Biochemist: The target is a bacterial GTP cyclohydrolase 1: MDQDKIKEGVRLILEGIGEDVNREGLLETPDRIARMYGEIAGGMSQSAEEPLSKRFHVDNNEMVLEKDIVFYSMCEHHMLPFYGKAHVAYIPDGSVVGLSKIARTVEIFAKRLQIQEQLTAQIADAFVEYLKPQGVMVMIEAEHLCMTMRGVKKPGAQTVTYVTRGVFDENEQLQNKFFRLVK

The starting design is a 71-residue minibinder: GPHVASDTVAIRLTDIDPAEDDAILLEFARRARAAMAREAAAGLRKPGERRTRVFLVTPDGIREVTAEEFD

Backbone model:
């Protein structure tokens, strides 16, 4: 990540909106924003293979569910935040990962410039690729600041996305079990 | 894989909390499954095809919209 390029870009944005980039309140802003992008986009250089390769054998393939995983991400359209909760379930095929690894996988994809639909699918596809479960279901519910602070949209609007993979596909009972458990 | 791969379902909710009314999520899942099944029966889906399927919830009702309308 090129910190100097980010700092210069921030100065240009500030000048473009009509600010004095040399005023006391803004002197450190380019540096702060450059460091911030190292944090909020840190998932760009990370792979879900790492958390999802730390597998444990199980004899019981009952559904694993982690709900209410808090995340923050950045919408690629306007570079404004969207944030909320992710819910991840899978039906094992002899292997599981620890709950912290599920949350870590969500974080890896969330810490990128994103579209919520893409974020949802990428999490599910990472489980399919690296854990190889019988099926996966991922649901995200989030608020988008681009809808609440610009364009005069309704405050508190939520966008909900979900995807299924494997045995969750076309299985109404299993999908409904997921929805009941995440509420 | 299955003949009908699952779409990504996106729903925009205003003034509705899905955690307080899971019937809304069940209805959208039902609509999405029915739409995919109908499209497959009509020969409108290729094996393994996945689409993003978007629903808009307003005070006037529920409608499926294009991704362009959603964005």
């Amino acid at each position: 990540m090129d910190q100097d390029k980010i700092k210069e870009g921030v100065r240009l944005i500030l000048e473009g909106i009509g600010e004095d980039v040399n005023r006391e309140g803004l002197l450190e802003t380019p540096d702060r924003i450059a460091r911030m992008y190292g944090e909020i986009a840190g998932g760009m250089s990370q792979s879900a293979e790492e958390p999802l390769s730390k597998r444990f054998h199980v004899d019981n393939n009952e559904m694993v569910l982690e709900k209410d995983i808090v995340f923050y991400s950045m919408c690629e359209h306007h570079m404004l935040p969207f944030y909320g909760k992710a819910h991840v379930a899978y039906i094992p095929d002899g292997s599981v990962v620890g709950l912290s690894k599920i949350a870590r996988t969500v974080e890896i994809f969330a810490k990128r410039l994103q579209i919520q639909e893409q974020l949802t699918a990428q999490i599910a596809d990472a489980f399919v690729e690296y854990l190889k479960p019988q099926g996966v279901m991922v649901m995200i519910e989030a608020e988008h600041l681009c809808m609440t602070m610009r364009g005069v949209k309704k405050p508190g609007a939520q966008t909900v996305t979900y995807v299924t993979r494997g045995v969750f596909d076309e299985n109404e009972q299993l999908q409904n079990k997921f929805f009941r458990l995440v509420k | 894989g299955p003949h009908v791969a699952s779409d990504t379902v996106a729903i925009r909710l205003t003034d509705i909390d899905p955690a307080e009314d899971d019937a809304i999520l069940l209805e959208f899942a039902r609509r999405a499954r029915a739409a995919m099944a109908r499209e497959a029966a009509a020969g409108l889906r290729k094996p393994g095809e996945r689409r993003t399927r978007v629903f808009l919830v307003t005070p006037d009702g529920i409608r499926e919209v294009t991704a362009e309308e959603f964005d």

Where do they meet?

Structural biologist: The binder's first strand pairs with a target strand, with backbone hydrogen bonds from Val9, Ile11 and Leu13 to the target's Tyr162, Val160 and Gln158. Its first helix lies against the target helix bearing Phe179. All structures and outcomes here are computed predictions, untested by experiment.

Biochemist: What happens with tyrosine in place of the binder's Ser6 and arginine in place of Leu25?

Structural biologist: Ser6, in a loop, hydrogen-bonds to target Thr164, while helical Leu25 rests on target Met139 and Phe179. The modelled interface deteriorates, and no reliable pose emerges. A charge may suit that hydrophobic patch poorly, though either mutation could be responsible.

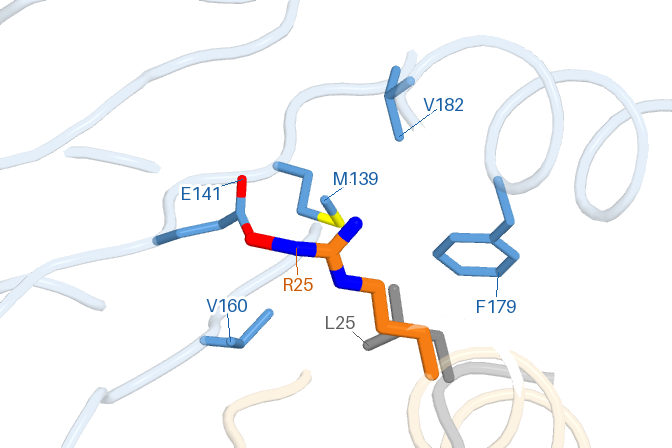
Arginine in place of Leu25 near target Met139 and Phe179, with the old side chain gray, the new one orange and target residues blue. Throughout, dashed lines are the polar contacts of just the one model drawn; the text goes by what most predictions agree on, which may be fewer bonds.

Biochemist: And leucine in place of Ser6, with valine in place of Ile11?

Structural biologist: Ser6 bonds to target Thr164, and Ile11 pairs with target Val160. Computed binding goes down. The binder's placement is uncertain, so losing serine's hydroxyl is only a possible cause.

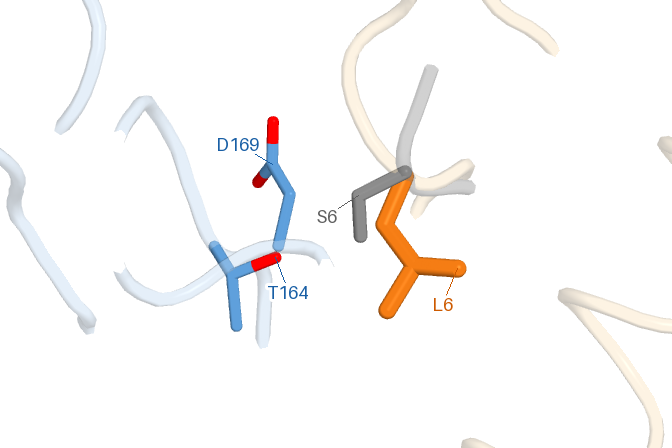
Leucine in place of Ser6, near target Thr164 and Asp169.

Biochemist: What about lysine in place of Ile11 and leucine in place of Asp15?

Structural biologist: Ile11 pairs with target Val160; loop residue Asp15 has no lasting contact. The modelled interaction gets weaker, with no dependable pose. Lysine may support the strand less well than beta-branched isoleucine.

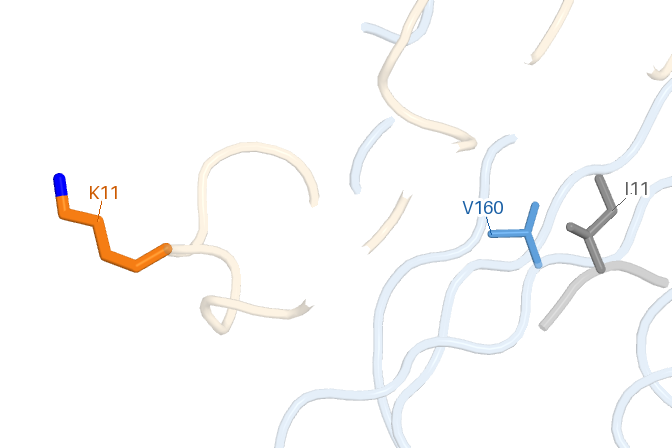
Lysine in place of Ile11, overlaid on the baseline pose beside target Val160.

Biochemist: Leucine in place of Ala10, and glutamate in place of Arg50?

Structural biologist: Ala10 touches target Glu117 from the strand, and loop residue Arg50 lies against the like-charged target Arg165. Computed binding drops. The new contacts are unclear, but leucine might crowd the strand pairing, outweighing any relief of repulsion.

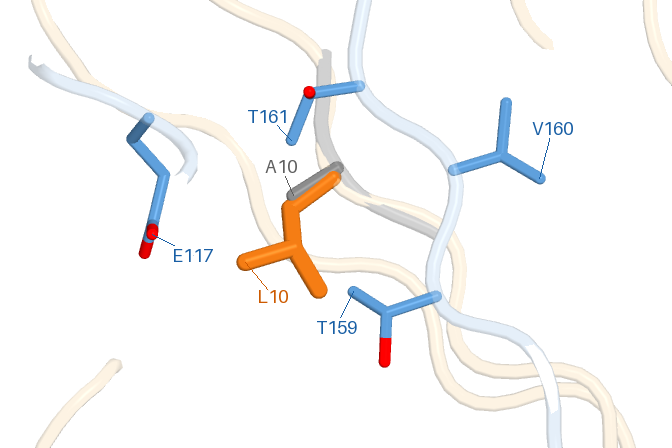
Leucine in place of Ala10, near target Glu117 and Thr161.

Biochemist: How about glutamine in place of Val9 and valine in place of Ile11?

Structural biologist: Both pair with the target strand, and Val9 also nestles against target Tyr162. This variant's modelled interface deteriorates, leaving the pose unresolved. Polar glutamine may be a poor substitute against that ring.

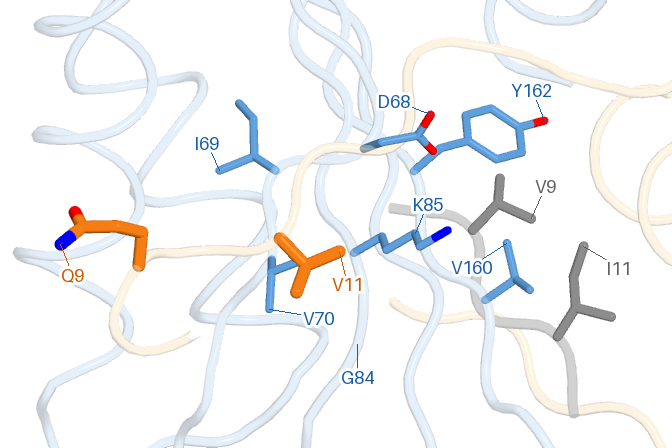
Glutamine in place of Val9 and valine in place of Ile11, overlaid on the baseline pose near target Val160 and Tyr162.

Biochemist: Glutamate in place of Leu25, with tyrosine in place of Phe28?

Structural biologist: Leu25 covers target Met139 and Phe179, while Phe28, on the same helix, grazes target Tyr162. The modelled interaction weakens. No pose is trustworthy, but both charges at position 25 now accompany a loss, suggesting a need for hydrophobicity.

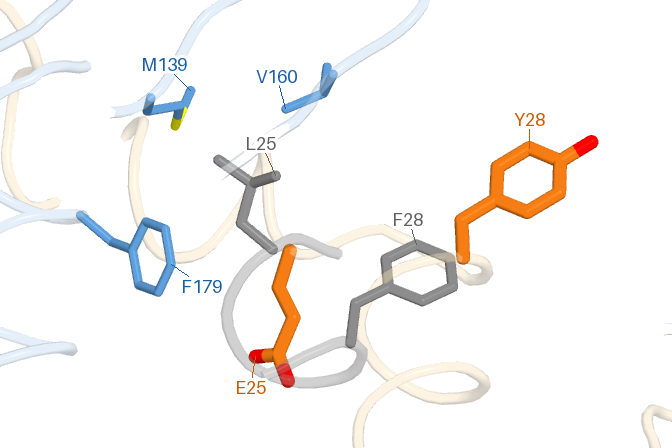
Glutamate in place of Leu25 and tyrosine in place of Phe28, overlaid on the baseline pose near target Met139, Val160 and Phe179.

Biochemist: Glycine in place of Asp7, and glutamine in place of Leu13?

Structural biologist: Loop residue Asp7 brushes target Tyr162 and Val163; Leu13 pairs with target Gln158. Computed binding falls, and the binder cannot be placed reliably. Flexible glycine and polar glutamine might loosen the strand's two ends.

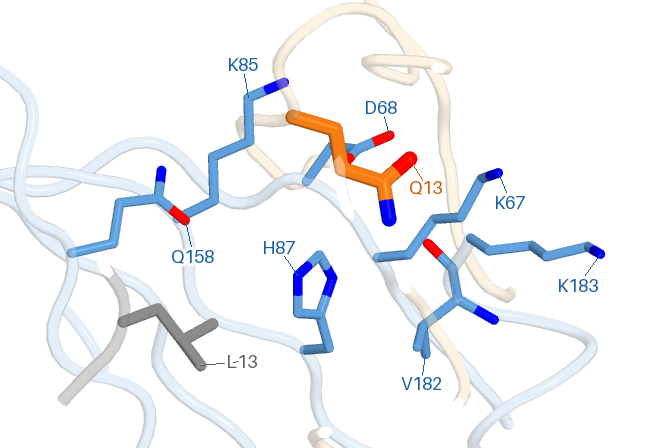
Glutamine in place of Leu13, overlaid on the baseline pose near target Gln158.

Biochemist: What about isoleucine in place of Leu26 and tyrosine in place of Val54?

Structural biologist: Helical Leu26 meets target Asn176 and Phe179; Val54, on the second strand, has no consistent contact. The modelled interface improves greatly, making this the baseline. Ile26 adds target Arg180 to those contacts, and Tyr54 leans on and hydrogen-bonds to target Glu117. The salt bridge to target Lys183 shifts from Asp22 to Asp21. Tyrosine's reach and isoleucine's shape may both contribute.

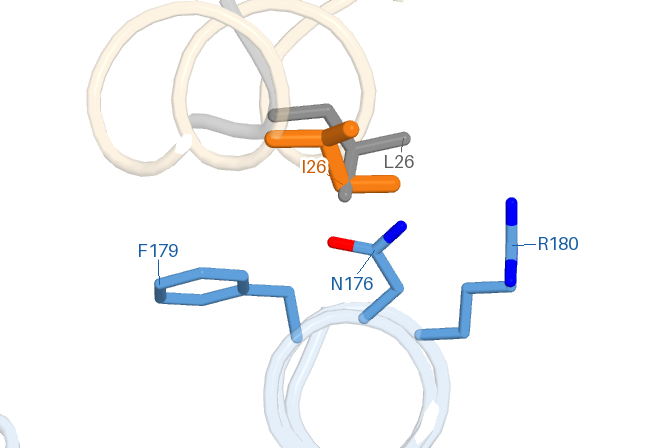
Isoleucine in place of Leu26, near target Asn176, Phe179 and Arg180.

Biochemist: Leucine in place of Val9, and threonine in place of Arg12?

Structural biologist: Val9 sits on target Tyr162; Arg12, along the strand, touches target Met147 and bonds to Thr159. Computed binding goes down. Leu9 keeps valine's contacts, while Thr12 keeps the bond but loses Met147. That loss, or leucine's lower strand preference, could explain it.

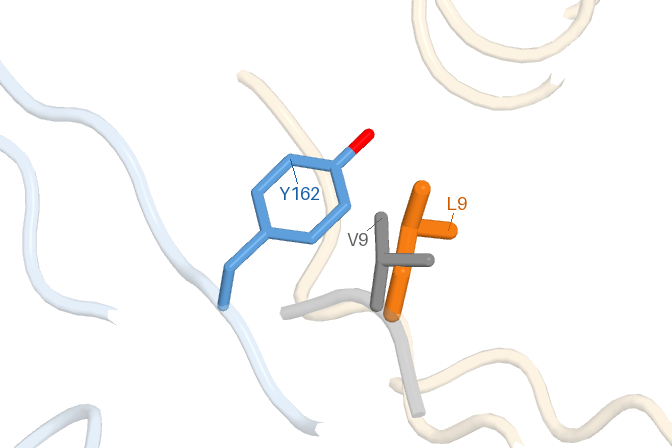
Leucine in place of Val9, beside target Tyr162.

Biochemist: And isoleucine in place of Val9, with lysine in place of Arg33?

Structural biologist: Val9 contacts target Tyr162, and helical Arg33 forms a salt bridge with target Glu172 and a hydrogen bond with Gln175. The modelled interaction gets much weaker. Ile9 retains valine's contacts, but Lys33 merely skims target Glu170. The lost arginine contacts or extra bulk at position 9 may be responsible.

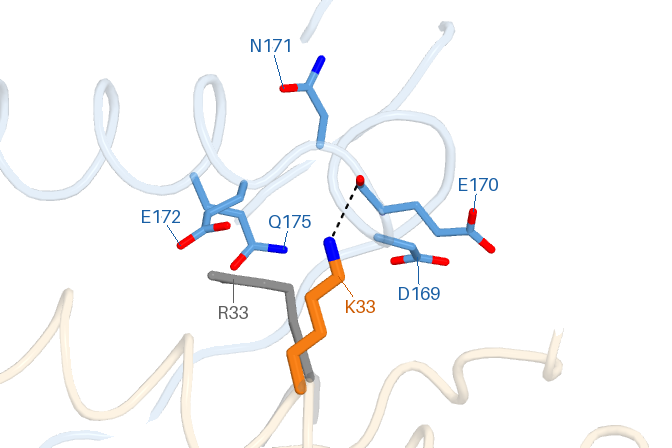
Lysine in place of Arg33, near target Glu170, Glu172 and Gln175.

Biochemist: Valine in place of Phe28, and histidine in place of Asp71?

Structural biologist: Phe28 hardly reaches target Tyr162, and the terminal Asp71 has no stable partner. Computed binding goes up sharply, and both mutations join the baseline. Val28 remains peripheral, while His71 hydrogen-bonds to target Glu117. Exchanging an acid for a donor near that glutamate plausibly helps, although neither mutation is tested alone.

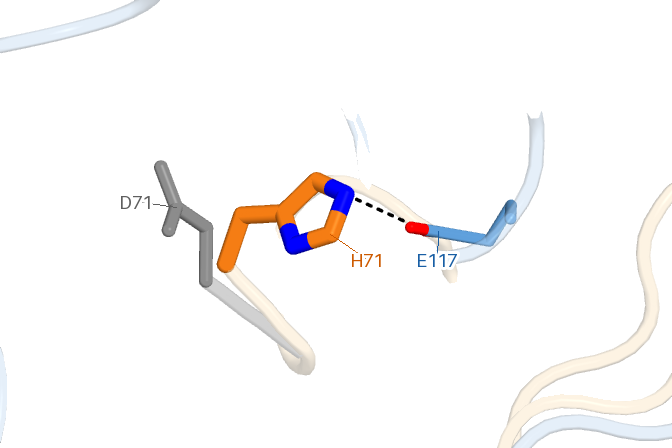
Histidine in place of Asp71, beside target Glu117.

Biochemist: How about histidine in place of Thr8 and glutamate in place of Asp22?

Structural biologist: Strand residue Thr8 touches target Glu117 and Val163; helical Asp22 touches target Lys183. The modelled interaction gets stronger, so this variant becomes the baseline. His8 lies against target Val163 and Arg165, hydrogen-bonding to the latter, and Glu22 meets target Arg180. Ser6 trades target Thr164 for bonds to Asp169 and Glu170. The longer side chains may reach the target's arginines more easily.

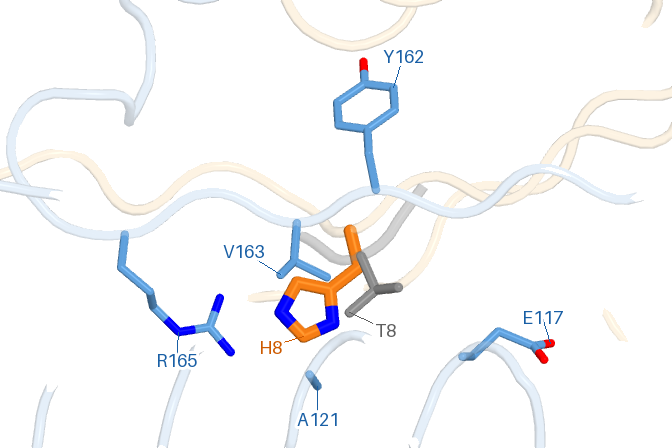
Histidine in place of Thr8, near target Glu117, Val163 and Arg165.

Biochemist: Phenylalanine in place of Leu25, with leucine in place of Arg33?

Structural biologist: Leu25 now touches target Met139, Phe179 and Lys183; Arg33 engages target Glu170, Glu172 and Gln175. Computed binding is about the same, so the baseline stays. Phe25 adds target Val160, while Leu33 keeps only packing against Glu172, which the binder's Arg30 now also touches. The hydrophobic patch apparently accepts a ring.

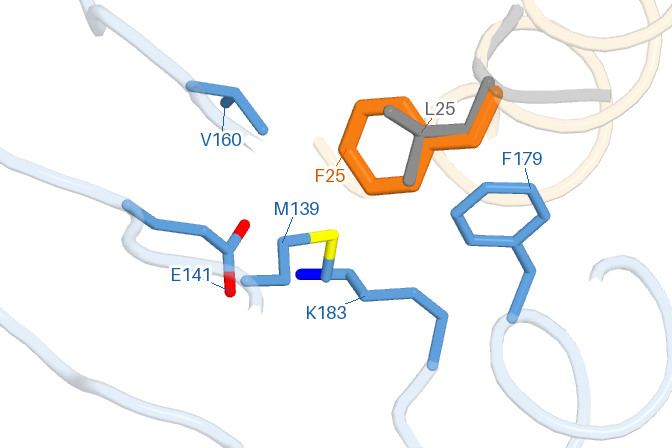
Phenylalanine in place of Leu25, near target Met139, Val160 and Phe179.

Biochemist: Lysine in place of Asp21, again with leucine in place of Arg33?

Structural biologist: Helical Asp21 bridges to target Lys183 but sits near the like-charged Glu141; Arg33 bridges to target Glu172. The modelled interface holds roughly level. Lys21 forms a salt bridge with Glu141 and bonds to target Gln158, Glu22 takes over Lys183, and Leu33 rests on Glu172. Gains and losses may cancel.

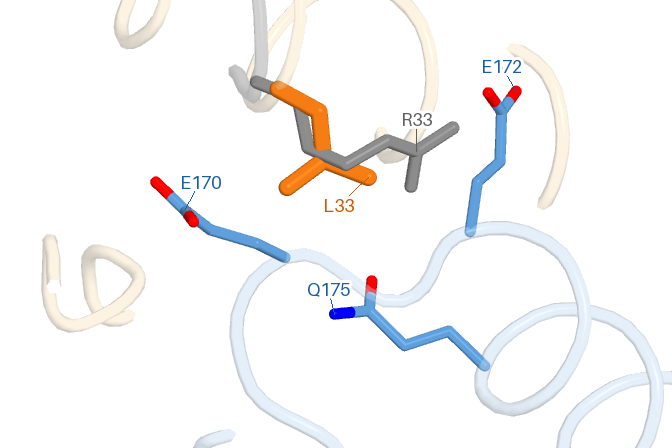
Leucine in place of Arg33, near target Glu170, Glu172 and Gln175.

Biochemist: What about proline in place of His8 and phenylalanine in place of Val9?

Structural biologist: His8 contacts target Val163 and Arg165, and Val9 pairs with target Tyr162. The modelled interface deteriorates badly. Pro8 loses Arg165 and Ser6 loses its bonds to target Glu170, though Phe9 stays paired. Proline may distort the strand's start, and phenylalanine may be too bulky.

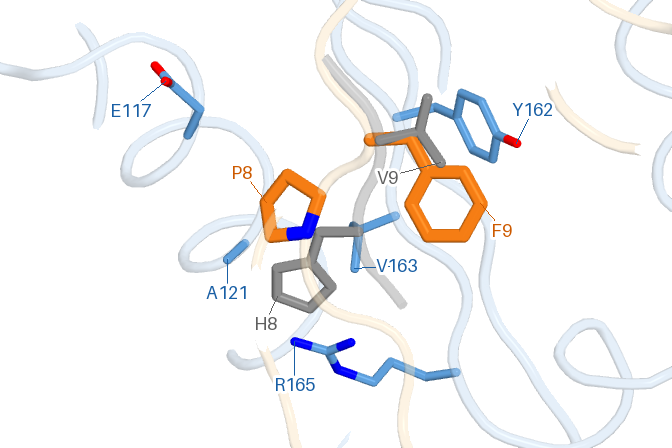
Proline in place of His8 and phenylalanine in place of Val9, near target Tyr162, Val163 and Arg165.

Biochemist: Arginine in place of Val4, plus leucine in place of Arg33?

Structural biologist: Loop residue Val4 touches target Glu170; Arg33 bonds to target Glu172 and Gln175. Computed binding hardly moves. Arg4 gains a salt bridge and backbone hydrogen bond with Glu170, while Leu33 simply touches Glu172. Leucine's repeated tolerance suggests Arg33's salt bridge is dispensable, casting more suspicion on isoleucine at position 9 earlier.

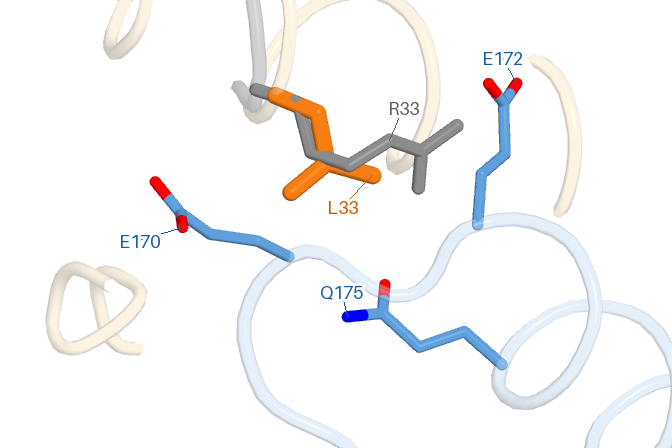
Leucine in place of Arg33, beside target Glu170, Glu172 and Gln175.

Biochemist: And arginine in place of Val4 with lysine in place of Asp21?

Structural biologist: Val4 meets target Glu170, and Asp21 bridges to target Lys183. The modelled interaction is essentially unchanged. Arg4 and Lys21 form salt bridges with target Glu170 and Glu141 respectively, while Leu25 loses Lys183. Such charge pairs may barely repay the cost of shedding water.

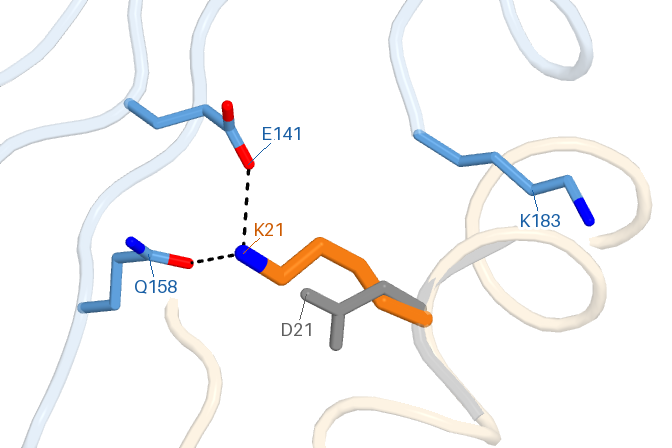
Lysine in place of Asp21, near target Glu141, Gln158 and Lys183.

Biochemist: Which design comes out best overall?

Structural biologist: The baseline carrying His8, Glu22, Ile26, Val28, Tyr54 and His71, whose predicted binding is far stronger than the starting design's: GPHVASDHVAIRLTDIDPAEDEAILIEVARRARAAMAREAAAGLRKPGERRTRYFLVTPDGIREVTAEEFH

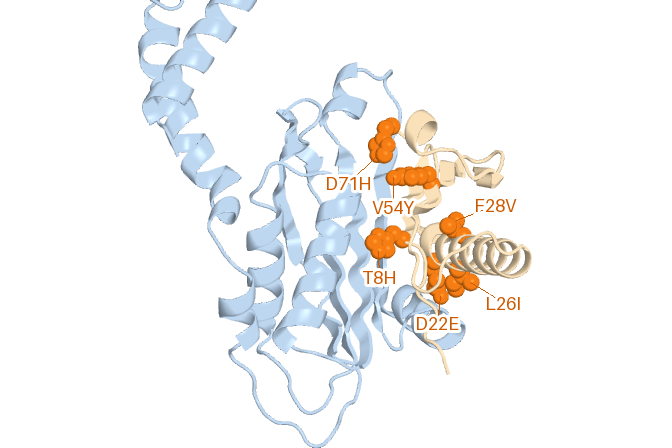
The final complex, with the target pale blue, the binder pale orange and side chains that differ from the start as orange spheres.

Biochemist: So what does this target want from a binder?

Structural biologist: The predictions favor strand pairing through binder positions 9, 11 and 13, with compact valine at 9. They also favor hydrophobic side chains at 25, 26 and 29 around target Phe179. Around that core, the best design offers hydrogen-bonding rings: Tyr54 and His71 toward target Glu117, and His8 toward target Arg165. Each arrives with a second mutation, so individual credit is uncertain.

Extra salt bridges from positions 4 and 21 bring no clear predicted gain, and position 33 tolerates leucine. With the same caution about paired mutations, the predictions argue against a charge at 25, proline at 8, and replacing the strand residues from Val9 through Leu13.